Engineer: The surface the binder covers is mostly β-strand, with a little loop, on a PRC-barrel domain-containing protein from Caldivirga.

The target sequence is MKVEFKSEEWGRVIVVNGIEVGRIVDNVISLDIYSPQYPASGERIELGWAGSLVYSRVNMGNHVVEMIGHEHDGLRELISVRVILNGEVNDDELSLIVLNVMRQYMDKELLEMIEQHS

The starting binder, a 63-residue minibinder, is VDKEIIEKVYEIAQRVLSEDDFKLFKKIFNPSTSKDVIIFILYALYYYGGENKDEILDLLEEL

How should we read the results?

Analyst: All structures and binding effects here are computational predictions, not laboratory measurements. Each candidate is compared with the running best, initially the starting binder, which has no reliably predicted position on the target. Mutations are always in the binder.

Engineer: Take K27E+A44L, a charge reversal in helix 2 and a larger hydrophobic residue in helix 3. What do the old residues touch?

Analyst: Without a reliable pose, neither has a known partner. The candidate ranks about level with the start and is not kept. Its placement is just as uncertain, and the pair could hide two neutral effects or two opposing ones.

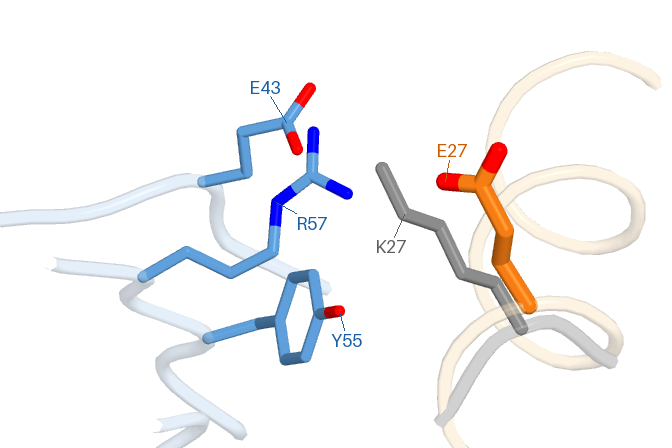
K27E near target E43, Y55 and R57, with the old side chain gray, the new one orange and target residues blue. Here and below, any dashes link polar atoms that lie close in one sampled model; the text counts only contacts that most of the models share.

Engineer: What about S32E, at a loop serine with no assigned contacts?

Analyst: Computed binding goes down, and the binder remains unplaced. A long, charged side chain may suit this loop poorly, but no contacts confirm that.

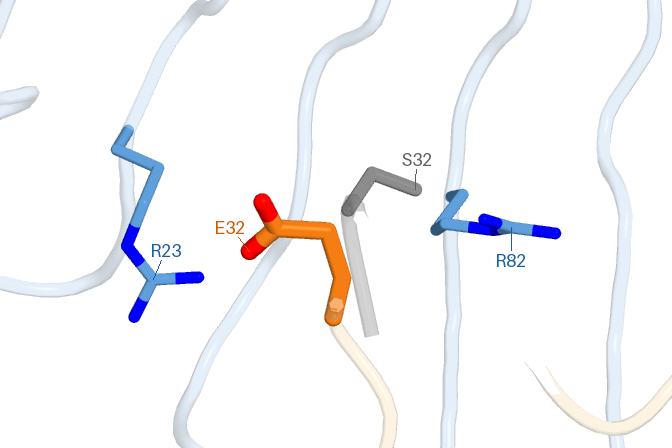
S32E with target R23 and R82.

Engineer: L17F makes a loop leucine aromatic, again with no known partner beforehand.

Analyst: The rank hardly moves, so leucine stays. F17 does rest against target I45, a reasonable hydrophobic pairing that brings no evident advantage.

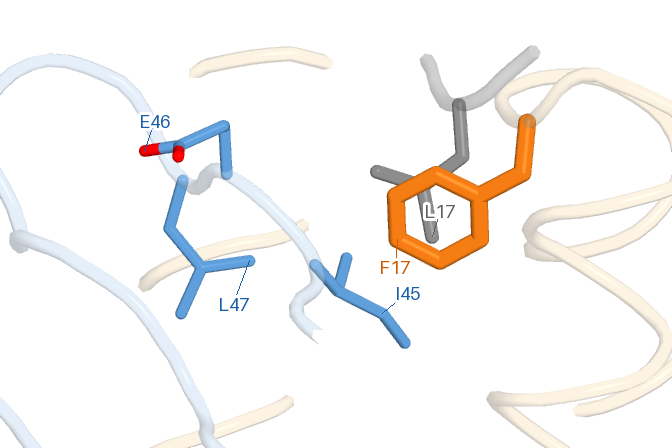
L17F with target I45, E46 and L47.

Engineer: And L24Y, in helix 2, where the leucine's contacts are also unknown?

Analyst: It ranks lower, with no dependable pose. Tyrosine adds bulk and a hydroxyl, either of which might fit badly.

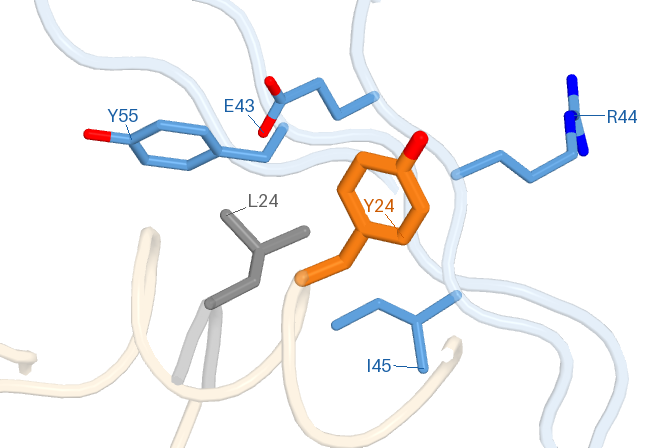
L24Y with target E43, R44, I45 and Y55.

Engineer: D21G+F29K removes a side chain from helix 2 and charges a loop position. Neither original residue has a defined target contact.

Analyst: Computed binding falls, and the pose stays unresolved. Glycine tends to loosen helices, and lysine is a poor substitute for a hydrophobic ring, so either could be responsible.

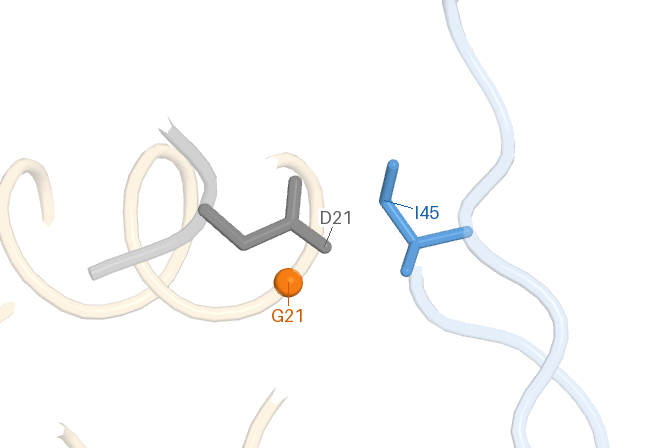
D21G near target I45, with the old binder overlaid on the new pose.

Engineer: Back at the unplaced L24, how does L24M fare?

Analyst: It ranks below the start, again without a trustworthy pose. Since both a ring and a flexible chain lose to leucine, its compact, branched shape may matter.

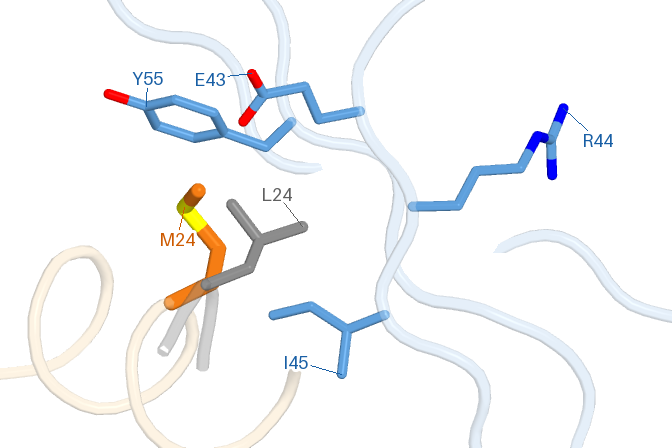
L24M with target E43, R44, I45 and Y55.

Engineer: F25Q swaps a helix 2 ring, with no established partner, for a polar amide.

Analyst: Down goes the computed binding. There are no reliable contacts to inspect, but glutamine may give up useful hydrophobic packing, within the binder or against the target.

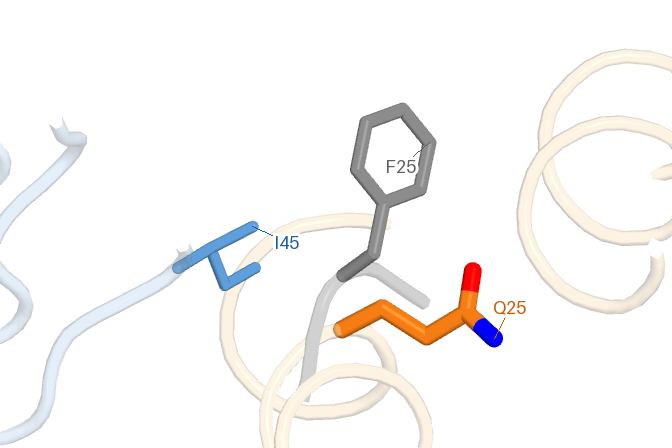
F25Q with target I45.

Engineer: F25Y+I28V adds a hydroxyl to that ring and shortens a nearby isoleucine, whose partners are equally uncertain.

Analyst: This pair ranks lower and gives no firm placement. Burying a hydroxyl or losing a methyl group could each weaken packing, and their effects cannot be separated.

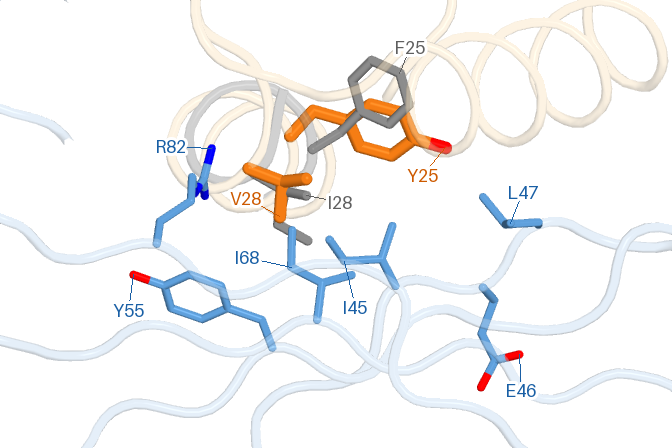
F25Y+I28V with target I45, E46, L47, Y55, I68 and R82.

Engineer: What happens with L17I+K27W, at two positions still lacking assigned contacts?

Analyst: Computed binding drops. With the pose still in doubt, nothing shows whether the altered branching in the loop or the large ring in helix 2 is at fault.

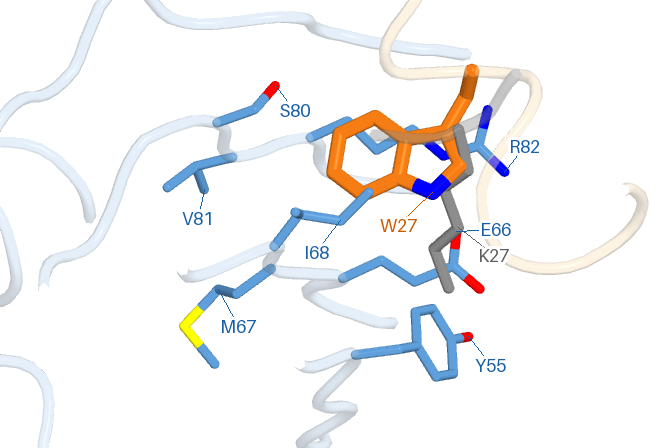
K27W with target Y55, E66, I68 and R82 among others, the old binder overlaid on the new pose.

Engineer: K27R keeps the positive charge of that lysine, whose partner remains unknown.

Analyst: The ranking is essentially unchanged, and the binder still lacks a clear position. Arginine appears tolerated but offers nothing extra, so the start remains the running best.

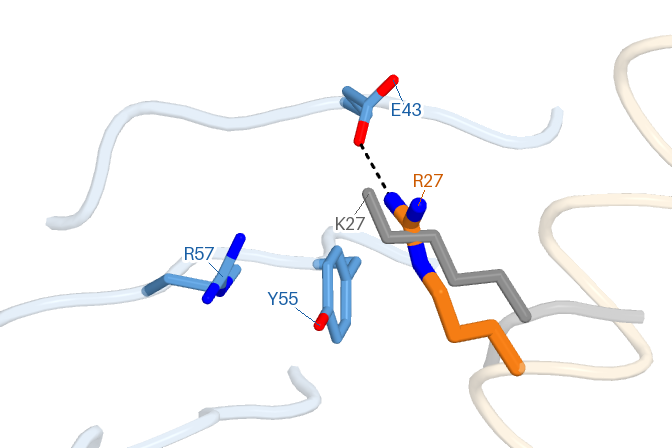
K27R with target E43, Y55 and R57.

Engineer: Now A44L alone, replacing the small helix 3 alanine that has no known contacts.

Analyst: It ranks higher and becomes the running best. The binder now has a credible pose, with L44 nestled against target L47, L53 and H70. Leucine probably reaches a largely hydrophobic patch that alanine is too short to fill. The same mutation gave no gain alongside K27E, which suggests that the glutamate offset its benefit.

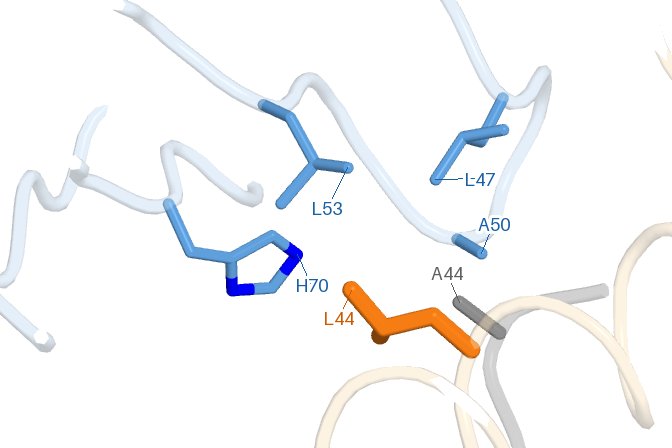
A44L with target L47, A50, L53 and H70.

Engineer: On that background, D36Q neutralizes a helix 3 aspartate that makes no consistent target contact.

Analyst: Computed binding goes up, and the mutation is carried forward. Q36 has no lasting contact either, and binder F29 loses its contact with target L53, so the contacts do not explain the gain. Glutamine may favor the helix, or removing a negative charge may help near an acidic target.

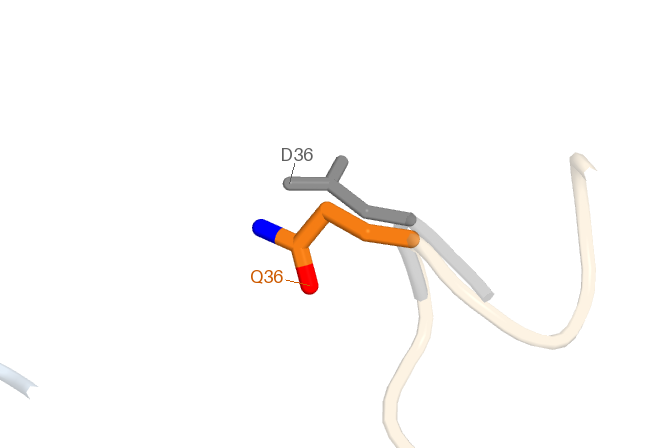
D36Q, with no target residue close enough to draw.

Engineer: What about D2S+S32T? What are those residues doing?

Analyst: D2, in the N-terminal loop, has no regular target partner. S32 lies against target V28 and makes a backbone hydrogen bond to target S30. The candidate ranks higher, so both mutations join the running best. T32 preserves those interactions, while S2 still has none. Threonine's extra methyl might improve the fit while staying small and neutral, unlike the earlier glutamate, but neither mutation can be credited individually.

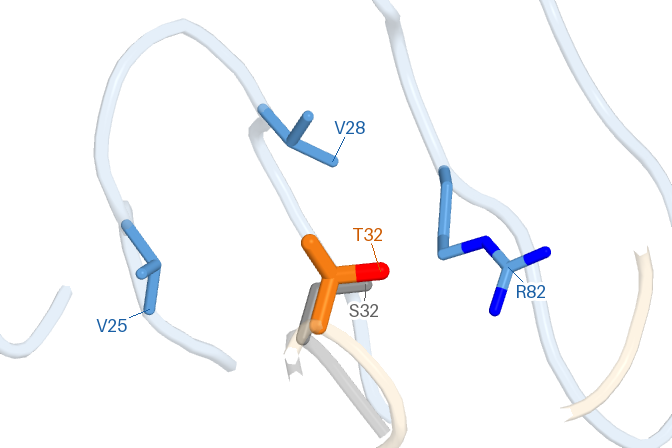
S32T with target V25, V28 and R82.

Engineer: S34M lengthens a loop serine that only grazes target R23, S30 and D32.

Analyst: Computed binding holds about steady, and the mutation is not kept. M34 does settle against target R23 and S30, and binder V37 gains a contact with target S80. The added packing may only repay the cost of ordering a flexible side chain.

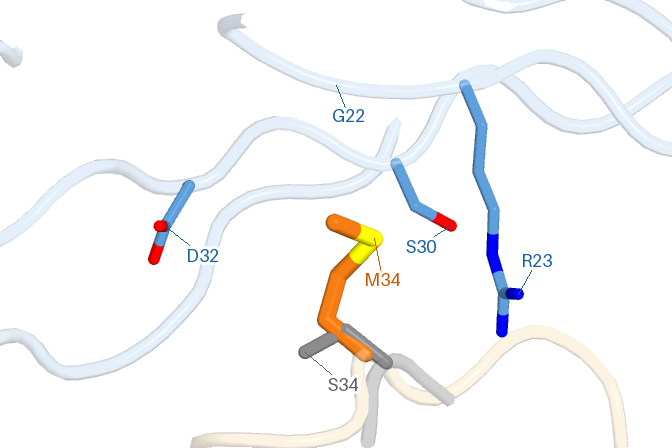
S34M with target G22, R23, S30 and D32.

Engineer: Consider N30F+L44M+Y47F. In the loop, N30 brushes target R82. In helix 3, L44 contacts target L47, L53 and H70, and Y47 leans on target W49.

Analyst: This ranks far lower, and the reliable pose disappears. Replacing the leucine that established that pose is a plausible cause, since methionine has a different shape. But the new loop ring or the lost tyrosine hydroxyl could also be responsible.

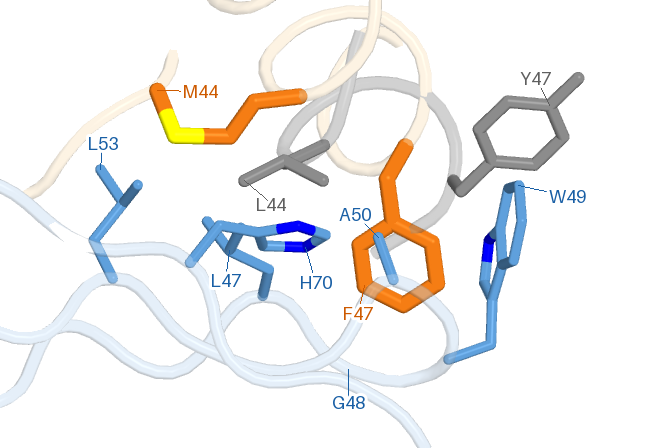
L44M and Y47F with target L47, G48, W49, A50, L53 and H70.

Engineer: K35P puts proline at the start of helix 3, where lysine has no persistent target contact.

Analyst: It ranks much the same, leaving the running best unchanged. P35 meets target R23. Proline is often tolerated in a helix's first turn, which may be why it costs nothing obvious.

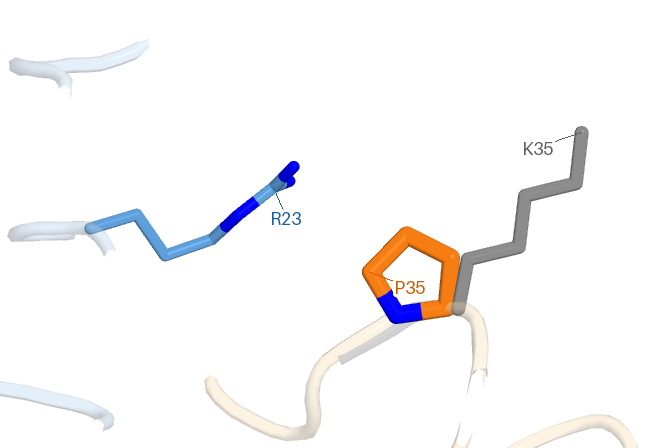
K35P with target R23.

Engineer: And S34M+K35P+V37T? Beforehand, S34 skims target R23, S30 and D32, K35 has no stable partner, and helix 3's V37 sits against target I79.

Analyst: Computed binding rises, and all three are carried forward. M34 spreads across target G22, R23, S30 and D32, P35 rests on R23, and T37 only lightly touches I79 and S80. The methionine and proline each made little difference alone, so the gain could come from their cooperation, from threonine, or from all three. Perhaps the reshaped start of the helix seats methionine better.

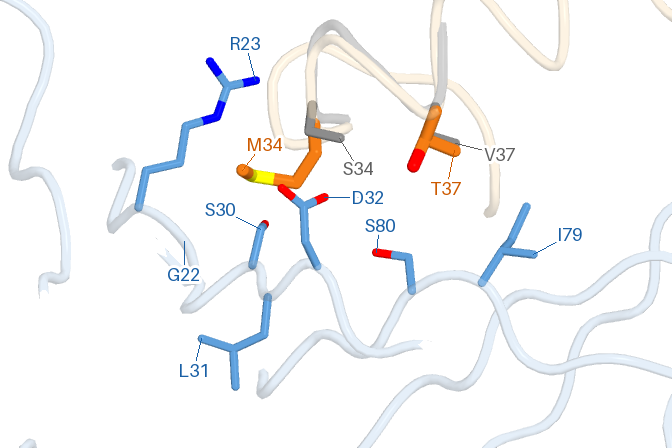
S34M and V37T with target G22, R23, S30, D32, I79 and S80 among others.

Engineer: F25W+M34Y+Q36W introduces large aromatics. F25 contacts target I45 and L53, M34 covers G22, R23, S30 and D32, and Q36 now just reaches target D32.

Analyst: The candidate ranks much lower and is dropped. W25 retains the same partners. Y34 hydrogen-bonds to target E20 and keeps G22, R23 and D32, but loses S30. W36 hydrogen-bonds to target D32 and presses against it and I79. Elsewhere, binder L17 loses target I45. The rings may shift the binder enough to outweigh the new hydrogen bonds, though no single mutation can be blamed.

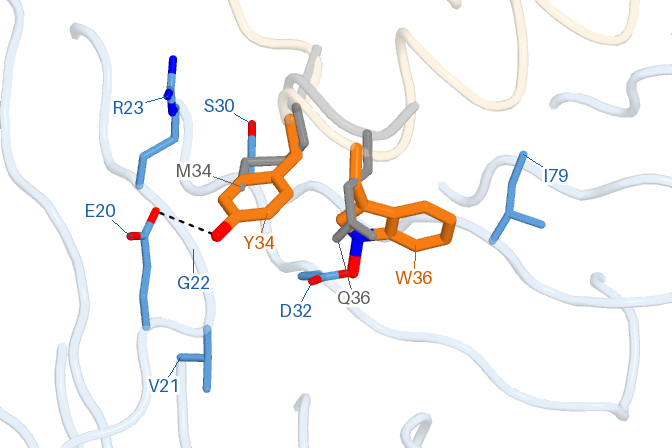
M34Y and Q36W with target E20, G22, R23, S30, D32 and I79 among others.

Engineer: Which design is best overall?

Analyst: The one carrying D2S+S32T+S34M+K35P+D36Q+V37T+A44L. It ranks far above the start, and its interface is confidently predicted.

Its sequence is VSKEIIEKVYEIAQRVLSEDDFKLFKKIFNPTTMPQTIIFILYLLYYYGGENKDEILDLLEEL

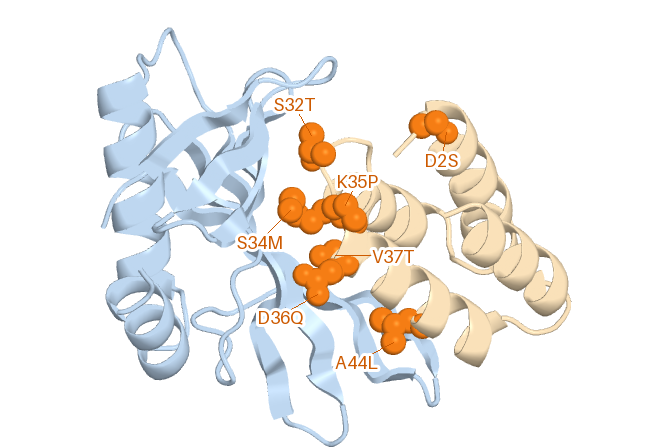
The final complex, with the target pale blue, the binder pale orange and side chains that differ from the start as orange spheres.

Engineer: So what does this target want from a binder?

Analyst: The predictions favor well-fitted hydrophobic side chains across its strands. The clearest case is leucine at binder position 44, against target L47, A50, L53 and H70. Around it, binder I41 meets target L53, F40 meets H70 and I79, and Y48 meets L47 and G48, though these three were never varied.

Binder L17, D21, L24 and F25 surround target I45, with L24 also reaching E43 and Y55, and F25 reaching L53. The predictions favor keeping leucine at 24 and phenylalanine at 25. Binder K27 and I28 lie against target Y55, I28 also touches I68, and both make backbone hydrogen bonds to R82. Lysine or arginine at 27 looks acceptable, even though K27 is close to the positively charged target R57.

In the loop, the favored arrangement has a small, neutral T32 at target V28 and S30, T33 hydrogen-bonding to target R82, and M34 and P35 over target R23, introduced together with T37. Glutamine is preferred to aspartate at 36.

The predictions argue against glutamate at 32 and probably at 27, tyrosine or methionine at 24, and glutamine at 25, although these results come from uncertain poses. They also disfavor large rings introduced together at 25, 34 and 36, and changing 30, 44 and 47 together to phenylalanine, methionine and phenylalanine. On this surface, extra contacts alone do not reliably improve computed binding.